# Designing a minibinder for a DUF4365 domain-containing protein

The target is a DUF4365 domain-containing protein from Cyanobacteriota.

Target sequence: MVTKEKEAWYIGQRSESLALMYLTRRDDLIISRQQQNASLDFLVTLLKDGNYTGRIFGVQVKATVSTPKLIEHKDIVEIEMDLGLSQFMIEFPFPVCLFFFTLANGQGYYKWILEPVMVEGNYSKLTLNNSNDFYRINNEGISNLVSTANGWYDSRI

Starting minibinder, 65 residues: MSKKKLKIILFIIQLLINKFKELLKINPDNKEEIKKAFKENVDFFFPDEKIRQLAYKKFEKFLKQ

Co-folded model of the target and the binder:
């Protein structure tokens, strides 16, 4: 008999593997797994012309074996979810995204949790994103994620 | 600053050090590049000079080990 605890470990390992699969399709990311009970599953370093930079973003991974209600609007998918995020998250000085996998159909979705926002003028900021709006994880989605992070760091220089 | 915020900052510094420690293990030939990236990271994230100096010192300790 598979206990709920053993199923939870399998779900976690499978979802982290899927996230890593998508992130490693790119040659400009170095992914570091987090081994502790931190709020993050990965820290990702952005490369520029093959060189290490000081630019990073965090990734938290969640998954479900259920079939949640999804409401699609062109490029956005609404997914009602209690993220369970602590206010500790807002103290991170780098962007943080969530990867969410619906394992029954193998679909992945992402959103920024600590969202990189570029404001007019000289400032960029990180804003806690409480919306239910997600984007699909695919090659275009990951490219948009990386472009947004780099754009945020560019605006701060 | 509050004791709570300081604890969070110290946790973030250790998180960053662990990240760059892993990068050095993977790519030991790029040590100077990685050290530069760590400094840029700390300078960008922590406006308090005392906090930046603490992070630099902690990272240098790691490098000597």
């Amino acid at each position: 008999m598979v206990t709920k605890e053993k199923e939870a470990w399998y779900i976690g390992q499978r979802s982290e593997s899927l996230a890593l699969m998508y992130l490693t399709r790119r040659d400009d990311l170095i992914i570091s797994r987090q081994q502790q009970n931190a709020s993050l599953d990965f820290l990702v370093t952005l490369l520029k012309d093959g060189n290490y930079t000081g630019r990073i973003f965090g990734v938290q991974v969640k998954a479900t074996v259920s079939t949640p209600k999804l409401i699609e609007h062109k490029d956005i998918v609404e997914i009602e979810m209690d993220l369970g995020l602590s206010q500790f998250m807002i103290e991170f000085p780098f962007p943080v995204c969530l990867f969410f996998f619906t394992l029954a159909n193998g679909q992945g979705y992402y959103k920024w949790i600590l969202e990189p926002v570029m404001v007019e003028g000289n400032y960029s900021k990180l804003t806690l994103n409480n919306s239910n709006d997600f984007y699909r994880i695919n090659n275009e989605g990951i490219s948009n994620l990386v472009s947004t992070a780099n754009g945020w760091y560019d605006s701060r220089i | 600053m509050s004791k709570k915020k300081l604890k969070i900052i110290l946790f973030i510094i250790q998180l960053l050090i662990n990240k760059f420690k892993e990068l050095l293990k993977i790519n030991p030939d790029n040590k100077e590049e990685i050290k530069k990236a760590f400094k840029e990271n700390v300078d960008f994230f922590f406006p308090d000079e005392k906090i930046r100096q603490l992070a630099y010192k902690k990272f240098e300790k790691f490098l000597k080990q």

All structures and binding outcomes described here are computed predictions, and none comes from an assay.

## Side chains along the two helices

What does Leu23→Ile, in the binder's helix 1, do? Predicted binding is about the same, so the starting design remains the current lead. The mutation moves a branch of the hydrophobic side chain closer to the backbone. The model cannot place either version on the target reliably, leaving no contacts to compare.

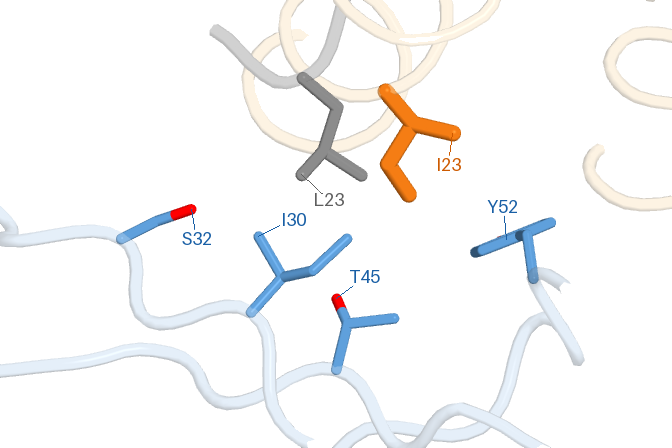
Leu23→Ile, with the old side chain in gray, the new one in orange, and target residues Ile30, Ser32, Thr45 and Tyr52 in blue. These views use one predicted model apiece and draw its polar contacts as dashes; a bond that most other predictions lack is treated as absent in the text.

How does helix 2 respond to Ala37→Ile + Phe45→Thr? This variant is less likely to bind, by the model, and is dropped. One mutation adds bulk, while the other trades an aromatic ring for a small polar group. With no dependable pose and both made together, neither can be singled out.

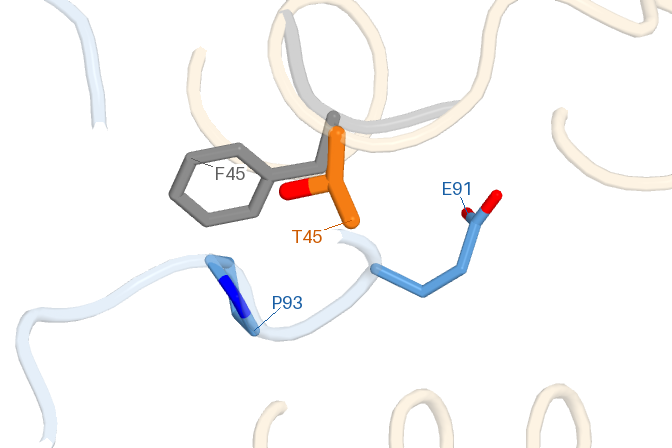
Phe45→Thr near target Glu91 and Pro93, with the old binder laid onto the new pose.

What about Asn41→His, midway between those positions? Predicted binding is weaker, and Asn41 stays. Histidine replaces a compact amide with a larger ring that has different hydrogen-bonding geometry, but the binder's placement is too uncertain for contacts to explain the loss.

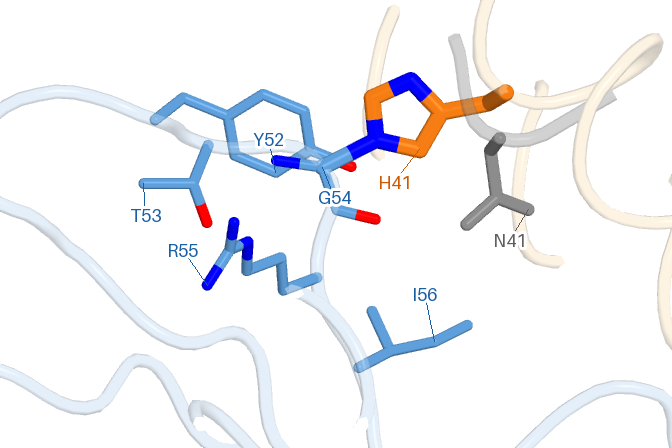
Asn41→His beside the target stretch from Tyr52 to Ile56.

What comes of Glu22→Asn + Ala37→Val, a mutation in each helix? The model rates this variant less likely to bind than the current lead. Helix 1 loses a negative charge, and both new residues are generally poorer helix formers than those they replace. That could contribute, though there is still no settled interface to inspect.

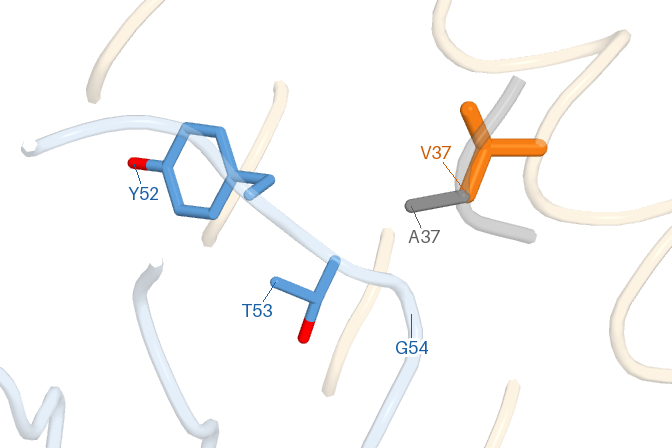
Ala37→Val near target Tyr52, Thr53 and Gly54.

How does Phe45→Ile fare on its own? Predicted binding weakens, so the starting design is kept. The end of helix 2 stays hydrophobic, but a flat ring gives way to a side chain branched next to the backbone. Shape may therefore matter here, although neither version docks clearly enough to show how.

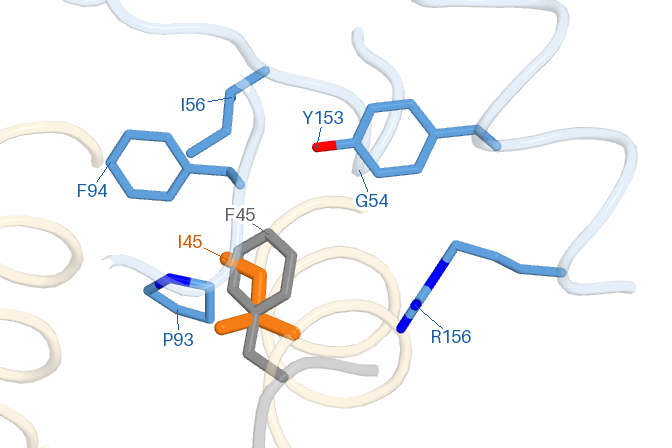
Phe45→Ile with target Ile56, Pro93, Phe94 and Tyr153.

## The middle of helix 1 and the start of helix 2

What happens with Ile12→Val + Lys19→Leu, both in helix 1? Predicted binding is stronger, and this variant becomes the current lead. The binder now takes a defined position, with its Val12 against target Phe92 and Pro93 and its Leu19 against target Leu43 and Ile56. Those surfaces are nonpolar, so leucine plausibly suits them better than a charged lysine, but this comparison cannot divide the credit between the mutations.

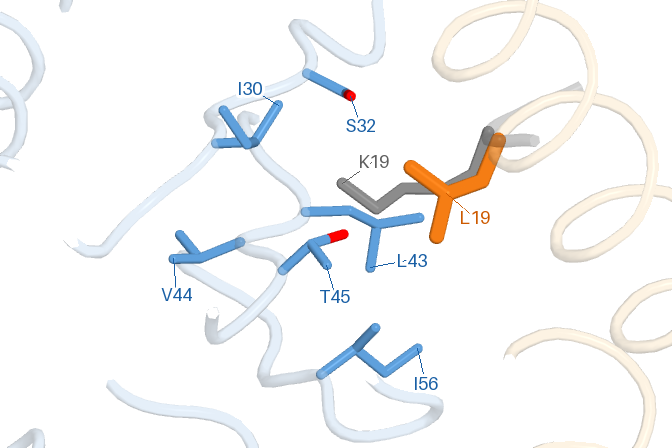
Lys19→Leu among target Ile30, Ser32, Leu43, Val44, Thr45 and Ile56.

Does Glu33→Asp, early in helix 2, make a difference? Predicted binding is essentially unchanged, and Glu33 is retained. The glutamate lies against target Asn51 and Tyr52 and hydrogen-bonds to the Tyr52 backbone. Aspartate, with the same charge but one carbon less, keeps no lasting contact with the target. This suggests that the glutamate's contacts bring little net benefit.

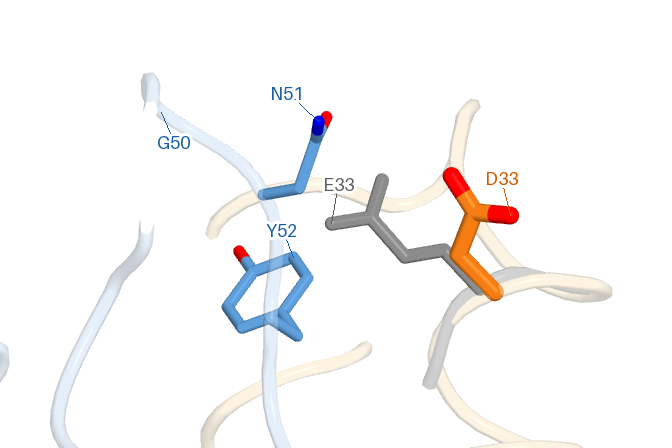
Glu33→Asp beside target Gly50, Asn51 and Tyr52.

And Leu16→Ile, back in helix 1? This variant is more likely to bind, by the model, and takes over as the current lead. The binder's Leu16 only grazes target Ile56, and its replacement has no consistent partner on the target, so the contacts do not explain the gain. A change in packing within the binder is one possibility.

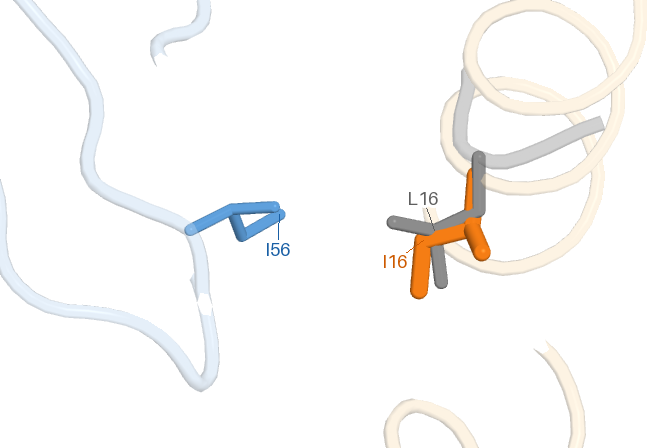
Leu16→Ile near target Ile56.

## Facing the target's nonpolar patch and Tyr52 loop

What is the effect of adding a hydroxyl through Phe45→Tyr? Predicted binding is far weaker, and the variant is set aside. Either ring sits against target Ile56, Pro93, Phe94 and Tyr153, and tyrosine adds a hydrogen bond to Tyr153.

Elsewhere, binder Lys5 gains contact with target Glu91. However, binder Leu15 leaves target Leu43, binder Ala37 leaves target Thr53, and binder Glu40 loses its hydrogen bond to the backbone of target Gly54. Fitting the hydroxyl into this largely nonpolar site may shift the binder, costing more than the new bond supplies.

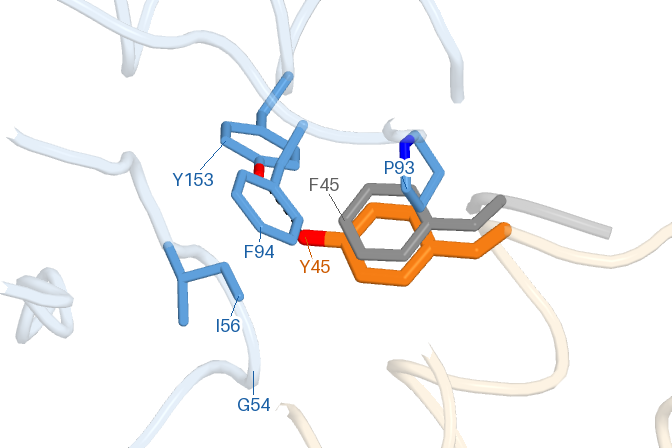
Phe45→Tyr with target Gly54, Ile56, Pro93, Phe94 and Tyr153.

How does Leu15→Lys, in helix 1, turn out? By the model, it is much less likely to bind, so Leu15 stays. The leucine rests on target Leu43 and Phe94, whereas the lysine variant has no reliable placement at all. The likely reason is the cost of taking a charged group out of water and pressing it against hydrophobic side chains.

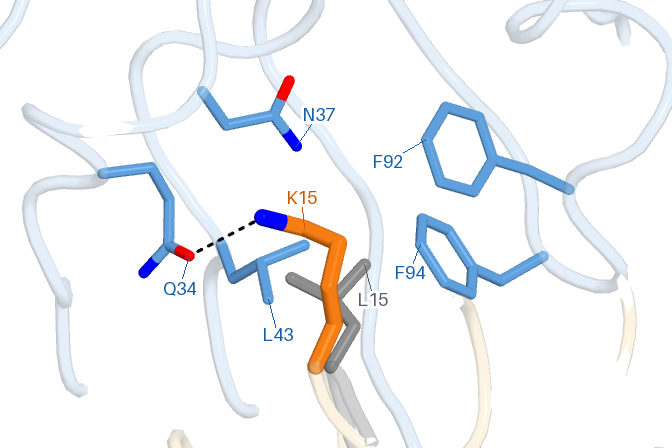
Leu15→Lys near target Gln34, Asn37, Leu43, Phe92 and Phe94.

What if an acid becomes an amide, as in Glu33→Gln? Predicted binding strengthens, and the mutation joins the current lead. Glutamine preserves the packing against target Asn51 and Tyr52 and the bond to the Tyr52 backbone, while adding a hydrogen bond to Asn51. Unlike aspartate, it keeps the reach of glutamate. Unlike either acid, it is neutral and can both donate and accept hydrogen bonds, which probably suits this loop.

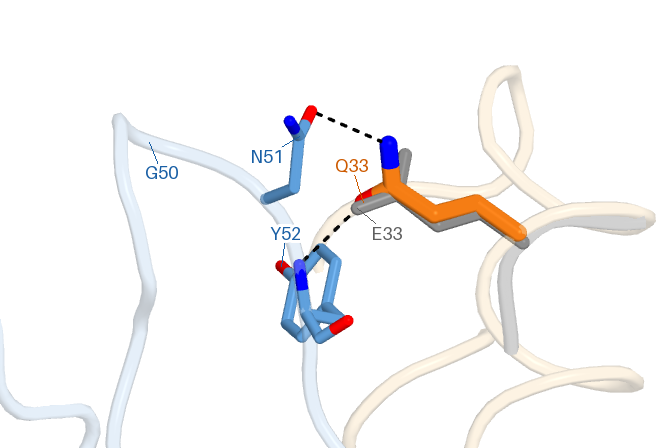
Glu33→Gln beside target Gly50, Asn51 and Tyr52.

One turn further along helix 2, what does Ala37→Asn do? It makes predicted binding far weaker and is not kept. Alanine's methyl group fits against target Tyr52 and Thr53, while asparagine touches only Tyr52. Binder Leu15 also parts from target Leu43 and Phe94, and binder Gln33 loses its bond to target Asn51.

New contacts, from binder Lys5 to target Glu91 and from binder Ile8 to target Phe92, do not compensate. The helix seems to need a small residue where it passes this loop. The earlier isoleucine and valine variants fit that reading, though each carried a second mutation.

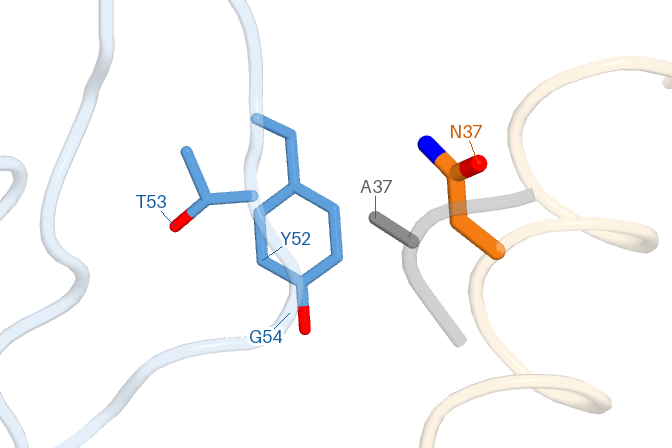
Ala37→Asn next to target Tyr52, Thr53 and Gly54.

## Around the target's Phe92 and Tyr153

What follows from enlarging a ring in helix 1 with Phe11→Trp? The variant is about as likely to bind, by the model, and Phe11 remains. Phenylalanine meets target Phe88 and Phe92, whereas tryptophan meets target Asn37 and Phe92. Binder Val12 meanwhile loses its own contact with Phe92. The larger ring appears to rearrange the packing without improving it.

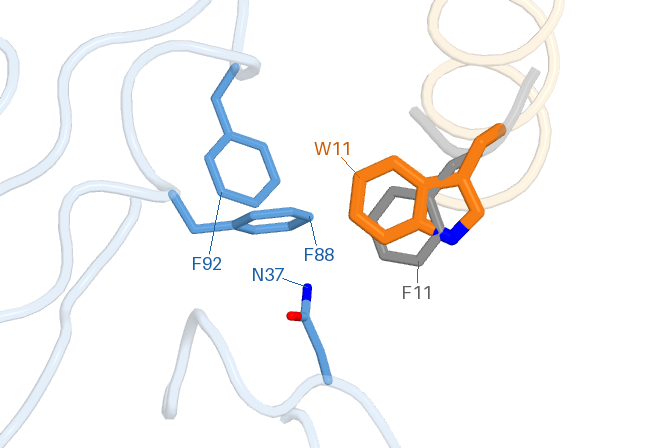
Phe11→Trp with target Asn37, Phe88 and Phe92.

Where does Phe45→Leu leave the design? Predicted binding is far stronger, making this variant the current lead. Leucine keeps target Pro93, Phe94 and Tyr153 as partners and exchanges Ile56 for Trp152. Binder Ile8 now reaches target Phe92, and binder Phe46 reaches target Pro93. The gain comes even though binder Leu15 stops touching target Phe94, binder Glu22 stops packing against target Ser32, and binder Glu40 gives up its bond to the target's Gly54 backbone.

Fit is the most plausible explanation. Leucine is smaller than phenylalanine or tyrosine and may settle more closely into the site. Isoleucine and threonine are also smaller, but they branch next to the backbone and suit a helix less well. Both were tried on the starting design, however, so the comparison is indirect.

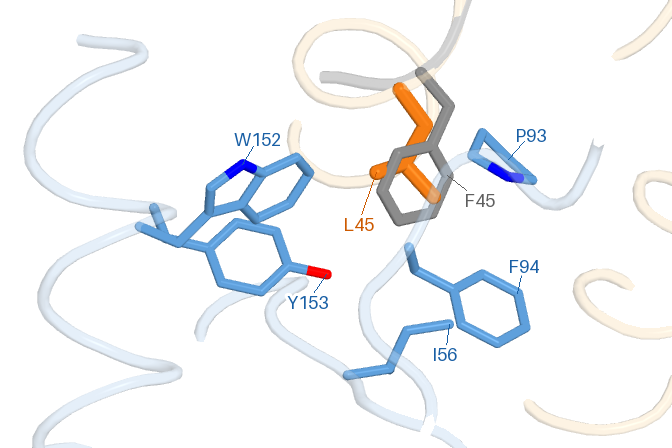
Phe45→Leu among target Ile56, Pro93, Phe94, Trp152 and Tyr153.

What about the neighboring mutation, Phe44→Tyr? Predicted binding holds about level, and the current lead is unchanged. Both residues lie against target Gly54 and Tyr153 and bond through their backbone to target Arg156. Tyrosine adds packing and a hydrogen bond with target Arg55, and binder Glu40 regains its bond to the Gly54 backbone. These bonds may simply replace ones that the same groups would make with water.

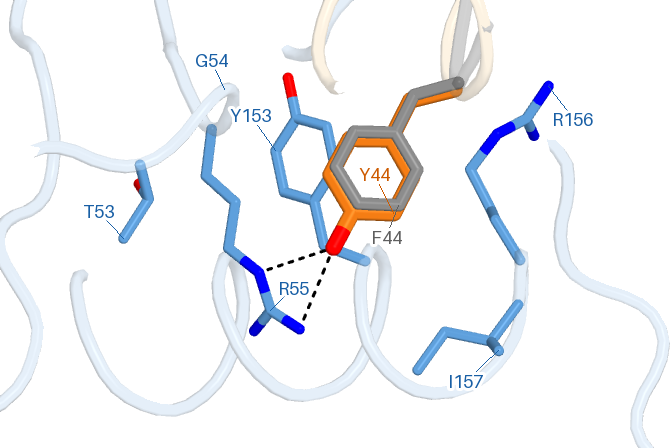
Phe44→Tyr near target Gly54, Arg55, Tyr153 and Arg156.

What happens when Val12→Ile restores a starting residue in helix 1? Predicted binding is much the same, so Val12 is kept. Valine touches target Phe92, Pro93 and Phe94, while isoleucine touches Glu91, Phe92 and Pro93. Binder Leu15 picks up target Asn37 and binder Leu19 picks up target Ile56, but binder Ile8 loses target Phe92. Since either residue serves here, Lys19→Leu probably drove the earlier paired gain, although the surrounding design has changed since.

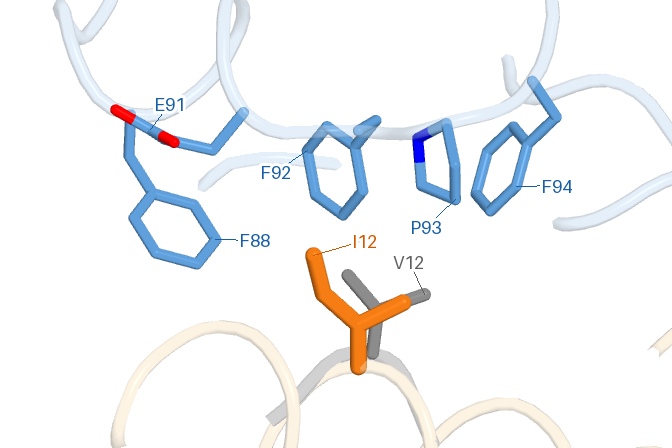
Val12→Ile with target Phe88, Glu91, Phe92, Pro93 and Phe94.

## The whole interface

The best design overall carries Ile12→Val + Leu16→Ile + Lys19→Leu + Glu33→Gln + Phe45→Leu. Its predicted binding is far stronger than that of the starting design, and its interface is modelled with confidence.

Final sequence: MSKKKLKIILFVIQLIINLFKELLKINPDNKEQIKKAFKENVDFLFPDEKIRQLAYKKFEKFLKQ

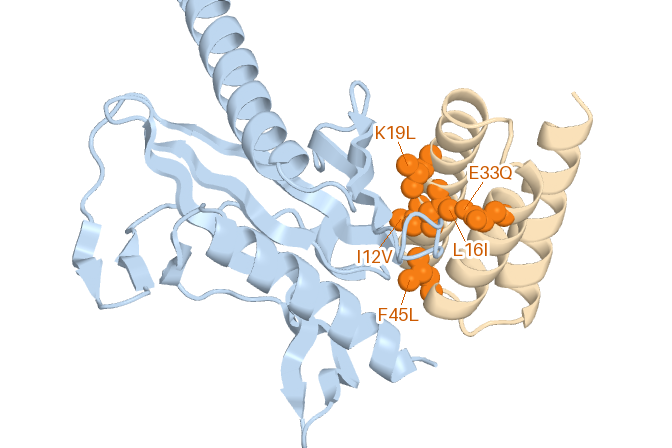
The final complex, with the target in pale blue, the binder in pale orange and the side chains that differ from the start as orange spheres.

Against this target, the predictions favor a hydrophobic face on helix 1. Binder Ile8, Phe11 and Val12 cover the region from target Phe88 to Phe94, and binder Leu15 and Leu19 meet target Leu43. Tryptophan is tolerated at position 11 and isoleucine at 12. Isoleucine is preferred to leucine at 16, for reasons the contacts leave open.

On helix 2, they favor a neutral Gln33 for target Asn51 and Tyr52, a small Ala37 against Tyr52, and Asn41 bonded to the backbone of target Gly54. Binder position 44 accepts phenylalanine or tyrosine beside target Tyr153. At position 45, leucine does best of the residues tried, nestled against target Pro93, Phe94, Trp152 and Tyr153.

The predictions argue against lysine at binder position 15 and probably 19, added bulk at 37, histidine at 41, and tyrosine or branching next to the backbone at 45. They favor extra hydrogen bonds only where the surrounding nonpolar packing is preserved, and even then a gain is not assured.